The target is a phosphohistidine phosphatase from Weeksellaceae.

Target sequence: MKTIYLIRHAEAEHPENIEDFDRPLSENGHQEARKMAKHLVDSGCNIEGFFTSPAKRAATTCRYFAETFGNREVTKVVDLYEPLLTDIISTIANLKITCNSIAIFSHNNGITEFGKSIDESTPDFPTCGVGIYEINTNAWRNFQEAEGKLVNFFKPKDI

Starting binder sequence: MTFNEIREGIQKVDATGAVSEEALTEYYRLHSQFKLILRKLGEGDRTKEVLDAYDRLHKELNEMLPELTRIAAENLAKQ

Folding the sequences together gives this model.
């Protein structure tokens, strides 16, 4: 059994003269990320591996979660920036992940498409939305061939 | 170097903790732009703008990675 925590970055600003890669979280986005990270810990979630798009808004969101789970190590993966569905699939299959539970911090619409590819009941991801998926496999490299299901979905508005 | 070799290379450098966050961020920014250019090429976009961006980004990333690798090794040797 493998577990994926699929997480869209928190709310970001659109300041003038800032490239998309460098857009920071809004003040509300910082609060969303802190609150959701605490909510996952309080809910008894177990995240062993943290993987993020290196874009500022995603990496900052990821840092809040990694810190809240005990200052965990974070791996930046460029493939998770502006991803297609296939970028997320190949990231998970090819990164030689050795743990059984991972968090993936990335962007829409690729993150929503990936969630729906595991379980079609997946709602559209709001900023800082969290989809929790259980995958019935012993190996990450063939996870896409295994039965998967959405076991919970958290939105900042509902926590 | 290929996109995957560049990705693996910078991840190794990042994992050392021996290169500044500013330098890593600049590399990841350029590498993210390169990913988007490769996507445009794969979609059939062969405009001068896209081809010039490919050449520039490929060259910059290939020049930066060995330098960052050298800096990381040099800084680790000081520990």
């Amino acid at each position: 059994m493998k577990t994926i925590y699929l997480i869209r970055h928190a709310e970001a600003e659109h300041p003038e003269n800032i490239e998309d890669f460098d857009r920071p979280l809004s003040e509300n986005g910082h609060q969303e990320a802190r609150k959701m990270a605490k909510h996952l810990v309080d809910s008894g979630c177990n995240i062993e591996g943290f993987f993020t798009s290196p874009a500022k808004r995603a990496a900052t969101t990821c840092r809040y979660f990694a810190e809240t789970f005990g200052n965990r190590e974070v791996t930046k993966v460029v493939d998770l920036y502006e991803p297609l569905l296939t970028d997320i699939i190949s990231t998970i299959a090819n990164l030689k992940i050795t743990c059984n539970s991972i968090a993936i911090f990335s962007h829409n619409n690729g993150i929503t498409e990936f969630g729906k590819s595991i379980d079609e009941s997946t709602p559209d991801f709001p900023t800082c939305g969290v989809g929790i998926y259980e995958i019935n496999t012993n190996a990450w490299r063939n996870f896409q061939e295994a039965e998967g299901k959405l076991v919970n979905f958290f939105k900042p508005k509902d926590i | 170097m290929t996109f995957n070799e560049i990705r693996e290379g910078i991840q190794k450098v990042d994992a050392t903790g021996a290169v500044s966050e500013e330098a890593l961020t600049e590399y990841y920014r350029l590498h993210s732009q390169f990913k988007l250019i490769l996507r445009k090429l794969g979609e059939g976009d062969r405009t001068k703008e896209v081809l010039d961006a490919y050449d520039r980004l490929h060259k910059e990333l290939n020049e930066m990675l060995p330098e960052l690798t050298r800096i990381a090794a040099e800084n680790l040797a000081k520990q």

All structures and binding outcomes described here come from computation, and none has been measured.

## Step 1: Ser32→Phe

When Ser32→Phe is put into the starting binder, predicted affinity for the target falls. Ser32, in the binder's second helix, lies against target Phe21 and Tyr81. Phenylalanine keeps Tyr81 but exchanges Phe21 for Glu82. Binder Leu36 and Arg39 lose their contacts with Glu82, and Lys35 no longer rests against target Asp79. New contacts form elsewhere, including a salt bridge from binder Asp14 to target Lys76, but the large ring appears to disturb more than it adds.

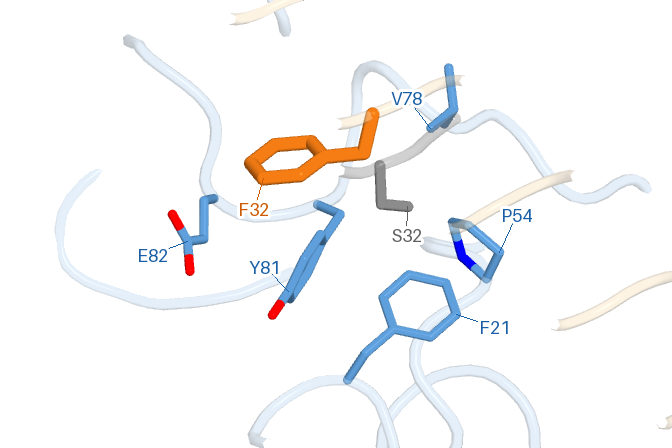
Ser32→Phe near target Phe21, Tyr81 and Glu82, with the old side chain in gray, the new one in orange and target residues in blue. Only one of the repeated predictions is pictured each time, with dashes for its possible hydrogen bonds; the description keeps to bonds found in a majority of the models.

## Step 2: Arg39→Leu

Once Arg39→Leu is made, the modelled interaction with the target is severely undermined. Arg39, further along the second helix, forms a hydrogen bond to the backbone of target Glu82 and a salt bridge with Asp87, and lies against Leu84. Leucine preserves only the nonpolar contact with Leu84. Binder Lys35 takes over the backbone hydrogen bond, but this apparently cannot make up for the missing charged group.

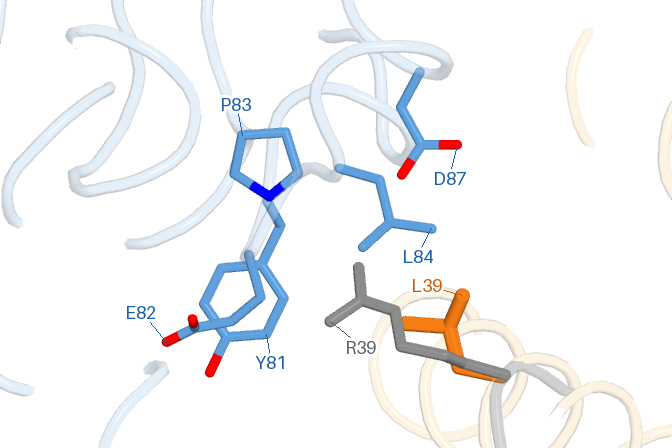
Arg39→Leu beside target Glu82, Leu84 and Asp87.

## Step 3: Tyr28→Phe

For this binder, Tyr28→Phe greatly hinders predicted binding. Tyr28, in the second helix, rests against target loop residues Pro54 and Lys76. Phenylalanine keeps both and also reaches Val78, while binder Gln11 loses its hydrogen bond to the Lys76 backbone. The mutation removes only a hydroxyl, so that group may help organize this part of the interface, although no hydrogen bond from it to the target is seen.

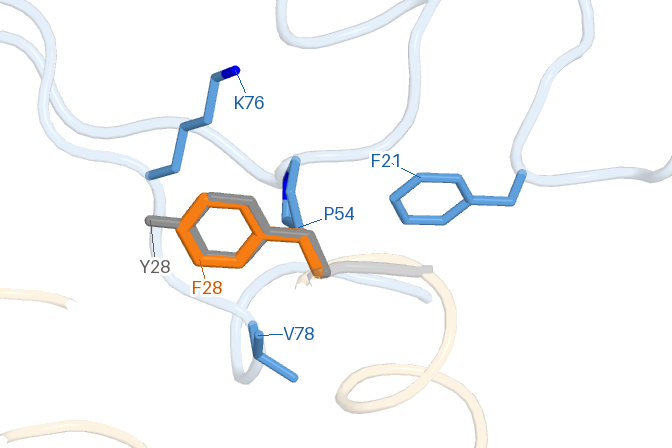
Tyr28→Phe among target Pro54, Lys76 and Val78.

## Step 4: Arg29→Ile

Arg29→Ile is likely a major setback. In the binder's second helix, Arg29 lies along target Phe21 and forms a salt bridge with Asp22, which suits a long side chain with a charged tip. The isoleucine variant cannot be placed reliably on the target, so its contacts are unknown. A short, branched, uncharged residue presumably cannot serve both the ring and the acid.

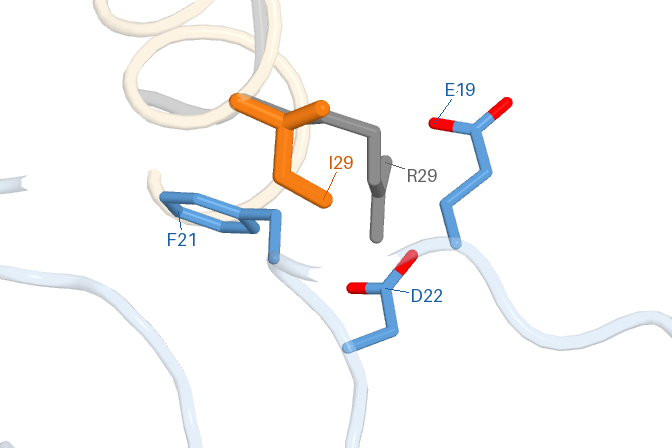
Arg29→Ile near target Phe21 and Asp22, with the variant laid onto the earlier design's pose.

## Step 5: Arg39→Tyr

With Arg39→Tyr in the binder, computed affinity drops sharply. Like leucine, tyrosine keeps the contact with target Leu84 but loses the hydrogen bond to the Glu82 backbone and the salt bridge with Asp87. Bulk and a polar hydroxyl therefore seem to be poor substitutes for arginine's guanidinium group.

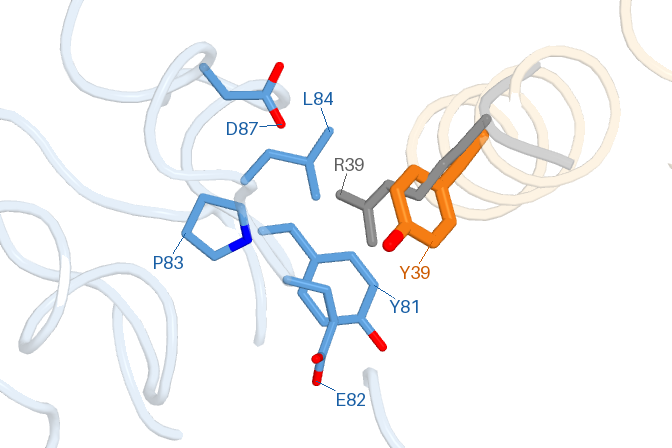
Arg39→Tyr beside target Glu82, Leu84 and Asp87.

## Step 6: Gln33→Arg

Once Gln33→Arg is made, the predicted interaction is strengthened. Gln33, in the binder's second helix, only grazes target Glu19, a loop residue. Arginine is longer and positively charged, and it forms a salt bridge with that glutamate. The gain probably comes from pairing this acid while leaving the other contacts intact. The mutation is carried forward, and this variant becomes the best design so far.

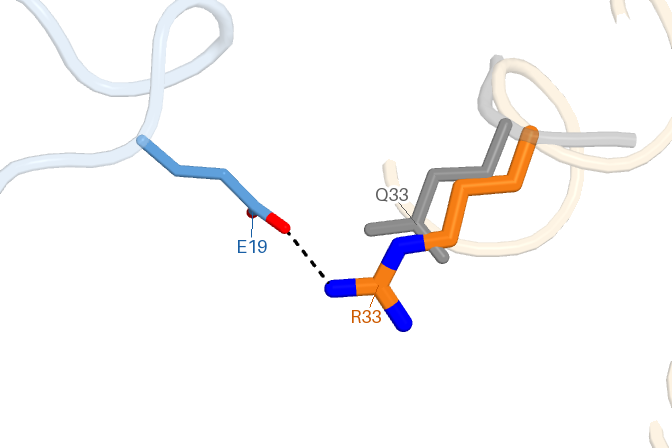
Gln33→Arg next to target Glu19.

## Step 7: Tyr28→Ala

In the binder that now carries Arg33, Tyr28→Ala is predicted to hinder binding severely. Alanine removes the ring that lies against target Pro54 and Lys76, and no dependable bound arrangement emerges for the variant. This suggests that the tyrosine helps seat the binder on the target.

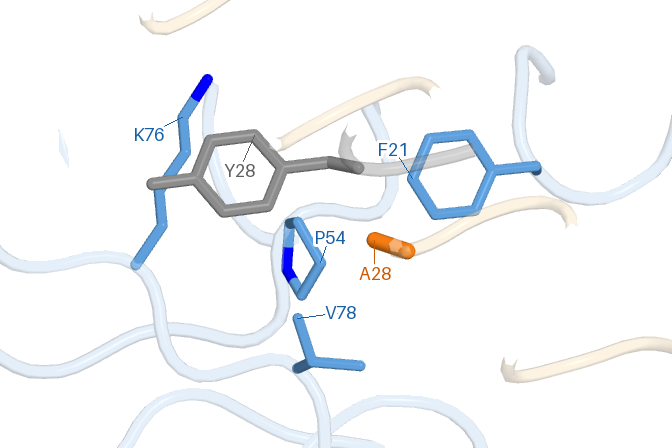
Tyr28→Ala among target Pro54, Lys76 and Val78.

## Step 8: Ser32→Phe

Ser32→Phe, this time added to the Arg33 design, is likely a setback. The ring again touches target Tyr81 and Glu82 instead of Phe21 and Tyr81, and binder Leu36 and Arg39 again let go of Glu82. The same compensating contacts appear, including binder Gln11 with target Thr75 and binder Thr25 with target Phe21. The repeated result suggests that this position has little room for a large ring.

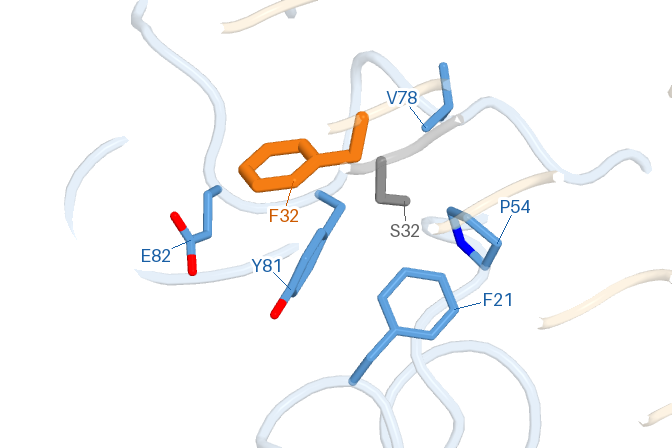
Ser32→Phe near target Phe21, Tyr81 and Glu82.

## Step 9: Gln11→Arg

When Gln11→Arg is introduced, expected affinity falls steeply. Gln11, in the binder's first helix, forms a hydrogen bond to the backbone of target Lys76. Arginine makes no persistent contact with the target. It may be too long for that backbone site, and its positive charge may be unwelcome beside a lysine.

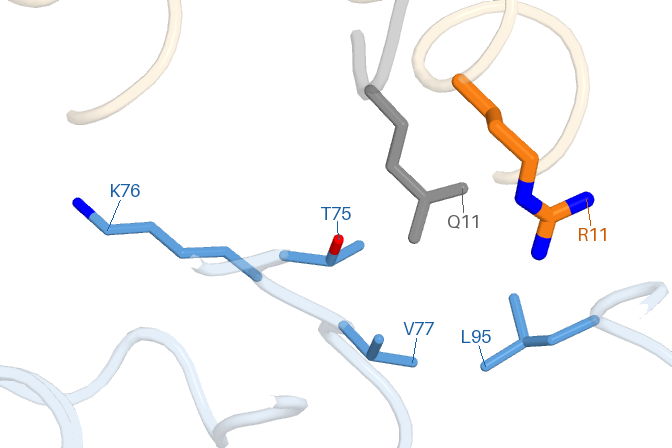
Gln11→Arg near target Thr75, Lys76 and Val77.

## Step 10: Arg39→Lys

Once Arg39→Lys is made, the computed interaction is weakened. Lysine retains the positive charge and the contact with target Leu84, yet forms neither the Asp87 salt bridge nor the hydrogen bond to the Glu82 backbone. Binder Lys35 picks up that hydrogen bond, and binder Leu36 gains a contact with target Tyr81. The penalty is milder than for leucine or tyrosine, so charge probably helps, but bridging both polar partners seems to need arginine's reach and broad tip.

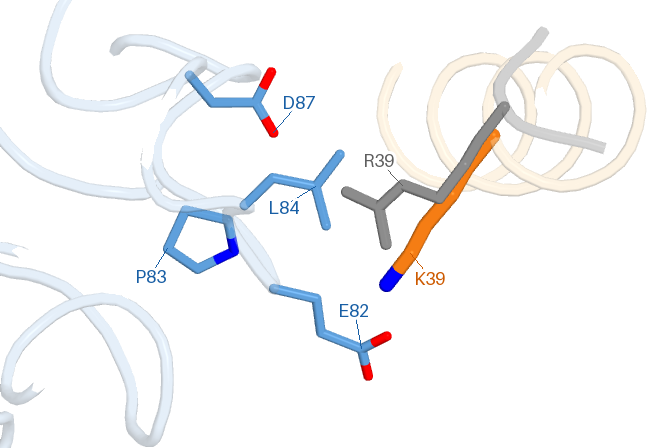
Arg39→Lys beside target Glu82, Leu84 and Asp87.

## Step 11: Gln11→Tyr

For this binder, Gln11→Tyr strongly hinders modelled binding. Tyrosine gives up the hydrogen bond to the backbone of target Lys76, and instead lies against Val77 and bonds to the Val78 backbone. These new contacts do not offset the change, which suggests that the particular bond made by glutamine matters more than added surface.

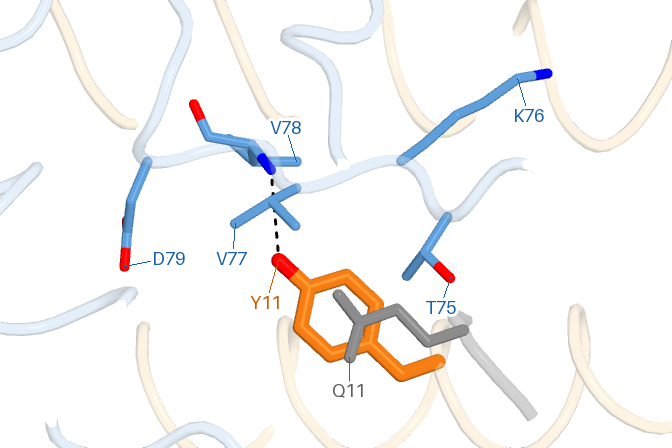
Gln11→Tyr beside target Lys76, Val77 and Val78.

## Step 12: Glu21→Arg

Glu21→Arg is likely a large setback. Binder Glu21, early in the second helix, forms a salt bridge with target Lys76. With arginine there, the position of the binder on the target becomes uncertain. Reversing the charge would turn an attractive pair into a repulsive one, a plausible cause of the loss.

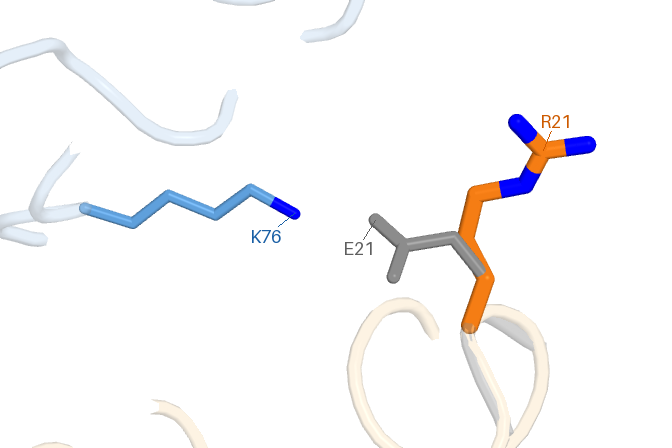
Glu21→Arg near target Lys76, with the variant laid onto the earlier design's pose.

## Step 13: Phe3→His

When Phe3→His is put into the binder, predicted affinity rises. In the best design so far, Phe3 sits near the start of the first helix, against target Val78 and Asp79. Histidine replaces those contacts with a hydrogen bond to Asp79, and binder Lys35 stops resting against that aspartate. A compact polar ring probably suits the carboxylate better than a nonpolar one. His3 is carried forward together with Arg33.

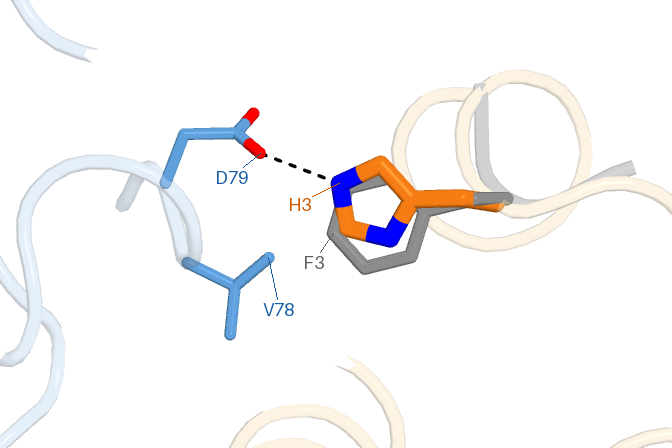
Phe3→His beside target Val78 and Asp79.

## Step 14: Arg7→Phe

Once Arg7→Phe is made, the predicted interaction is badly undermined. Arg7, one helical turn from His3, forms a salt bridge with target Asp79. Phenylalanine lies against Val77 instead, and His3 also loses its hydrogen bond to Asp79. Binder Lys35 gains contacts with target Val78, Asp79 and Glu82, but these seem a poor exchange for the first helix's polar hold on the aspartate.

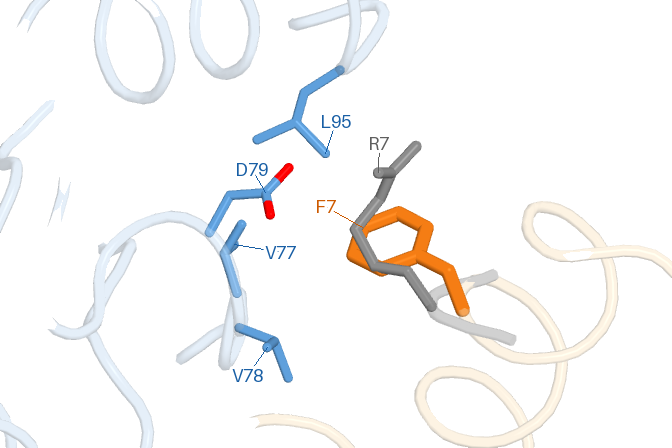
Arg7→Phe near target Val77 and Asp79.

## Step 15: Tyr28→Leu

In this binder, Tyr28→Leu is expected to hinder binding greatly. Leucine still touches target Pro54 and Lys76, and binder Lys35 gains a contact with Val78, so the contacts alone do not explain the loss. Since phenylalanine and alanine also fare much worse, the site appears to need both the ring and the hydroxyl of tyrosine.

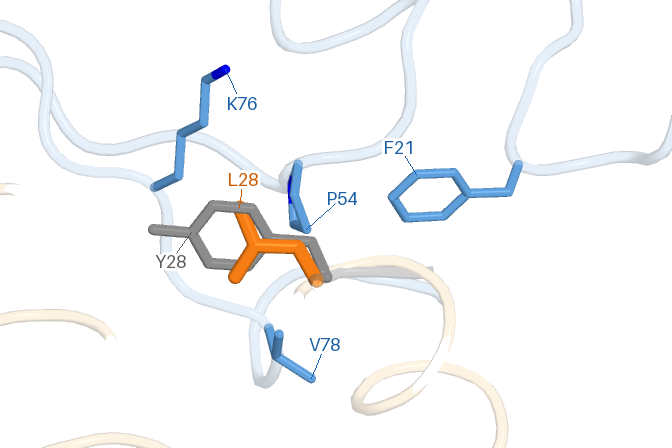
Tyr28→Leu among target Pro54, Lys76 and Val78.

## Step 16: Gln11→Glu

Gln11→Glu is likely a serious setback. Glutamate has nearly the shape of glutamine but lacks the amide group that can donate a hydrogen bond, and it keeps no lasting contact with the target. The bond to the backbone of target Lys76 disappears, as does the one from binder His3 to target Asp79, while binder Tyr28 and Lys35 gain contacts around target Val78. Every replacement tried for Gln11 loses the Lys76 bond, which points to it as the common cause.

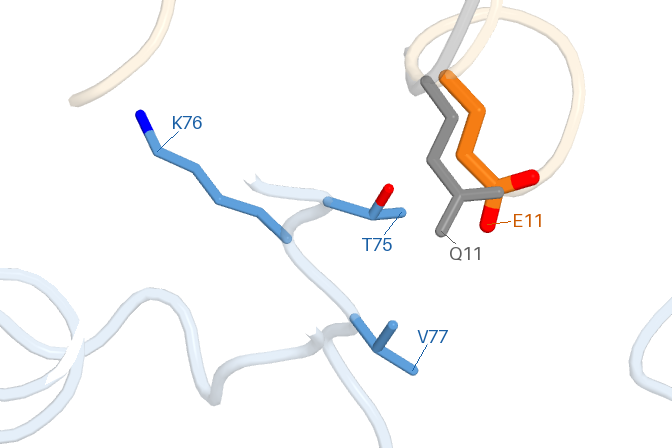
Gln11→Glu near target Thr75, Lys76 and Val77.

## Step 17: His3→Lys

With His3→Lys in the binder, modelled affinity falls. Lysine could in principle pair with target Asp79, but it settles on no target residue, and the histidine's hydrogen bond is lost. Binder Tyr28 and Lys35 gain contacts with target Val78, and Lys35 with Asp79, without recovering the loss. A flexible positive side chain seems less useful here than a small ring with a well-placed donor.

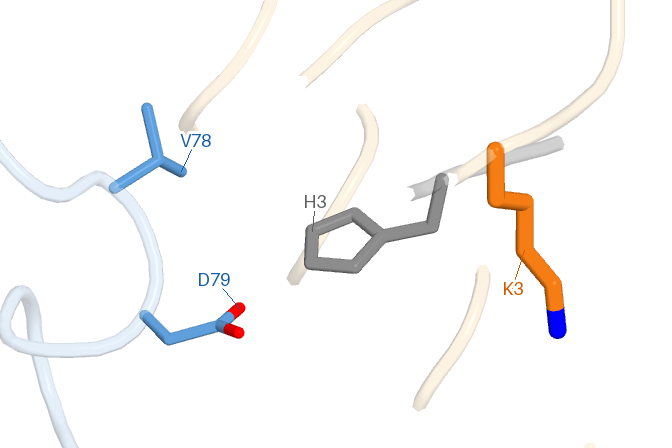
His3→Lys beside target Val78 and Asp79.

## Step 18: Arg7→Lys

Once Arg7→Lys is made, the interaction is predicted to weaken. Lysine preserves the salt bridge with target Asp79, which may be why it costs less than phenylalanine. However, binder His3 again loses its hydrogen bond to Asp79, and binder Lys35 again lies against Val78 and Asp79. Arginine may hold the aspartate in a geometry that also lets the histidine engage it.

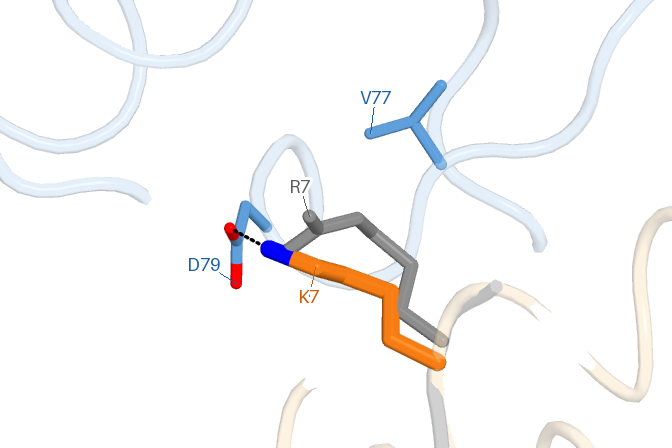
Arg7→Lys near target Val77 and Asp79.

## Step 19: His3→Tyr

For this binder, His3→Tyr hinders computed binding. Tyrosine keeps a hydrogen bond to target Asp79 and also lies against that residue, as binder Lys35 now does. No contact is lost, so the contacts give no clear reason for the decline. The larger ring may simply fit less well than histidine.

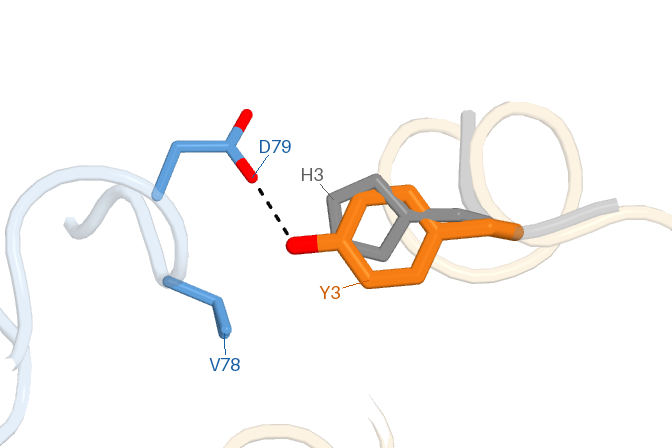
His3→Tyr beside target Val78 and Asp79.

## The final design

The best design overall carries Phe3→His + Gln33→Arg. It is predicted to bind far better than the starting design, and its interface is modelled with confidence.

Final binder sequence: MTHNEIREGIQKVDATGAVSEEALTEYYRLHSRFKLILRKLGEGDRTKEVLDAYDRLHKELNEMLPELTRIAAENLAKQ

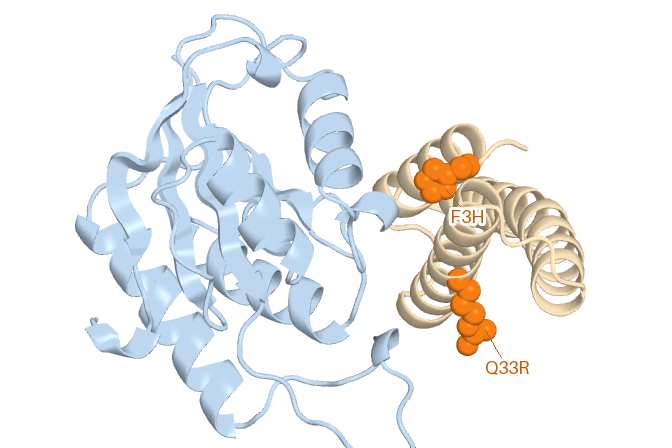
The whole final complex, with the target in pale blue, the binder in pale orange and the changed side chains, His3 and Arg33, as orange spheres.

## What the target wants from a binder

The predictions favor a binder that meets the target's acidic residues with well-placed polar partners. Arginine suits binder position 7 opposite Asp79, position 29 opposite Asp22 and Phe21, position 33 opposite Glu19, and position 39 opposite Asp87 and the Glu82 backbone. Histidine is the best residue tried at position 3, where it shares Asp79 with Arg7.

Around target Lys76, the predictions favor an acid at binder position 21, glutamine at 11 for the backbone hydrogen bond, and tyrosine at 28 against Lys76 and Pro54. Serine is preferred to a large ring at position 32, beside target Phe21 and Tyr81. Binder His31, Lys35 and Leu36 complete the interface, contacting target Val78, Asp79, Tyr81, Glu82 and Asp87 between them, but they are never varied, so their preferences remain untested.

The changes to avoid are uncharged replacements for the arginines at 7, 29 and 39, a positive charge facing Lys76, and added bulk at 32. Even conservative swaps lower predicted affinity, including arginine to lysine at 7 or 39, tyrosine to phenylalanine at 28, and glutamine to glutamate at 11. The predicted gains come from giving a target acid a suitable new partner while keeping the existing hydrogen bonds and salt bridges.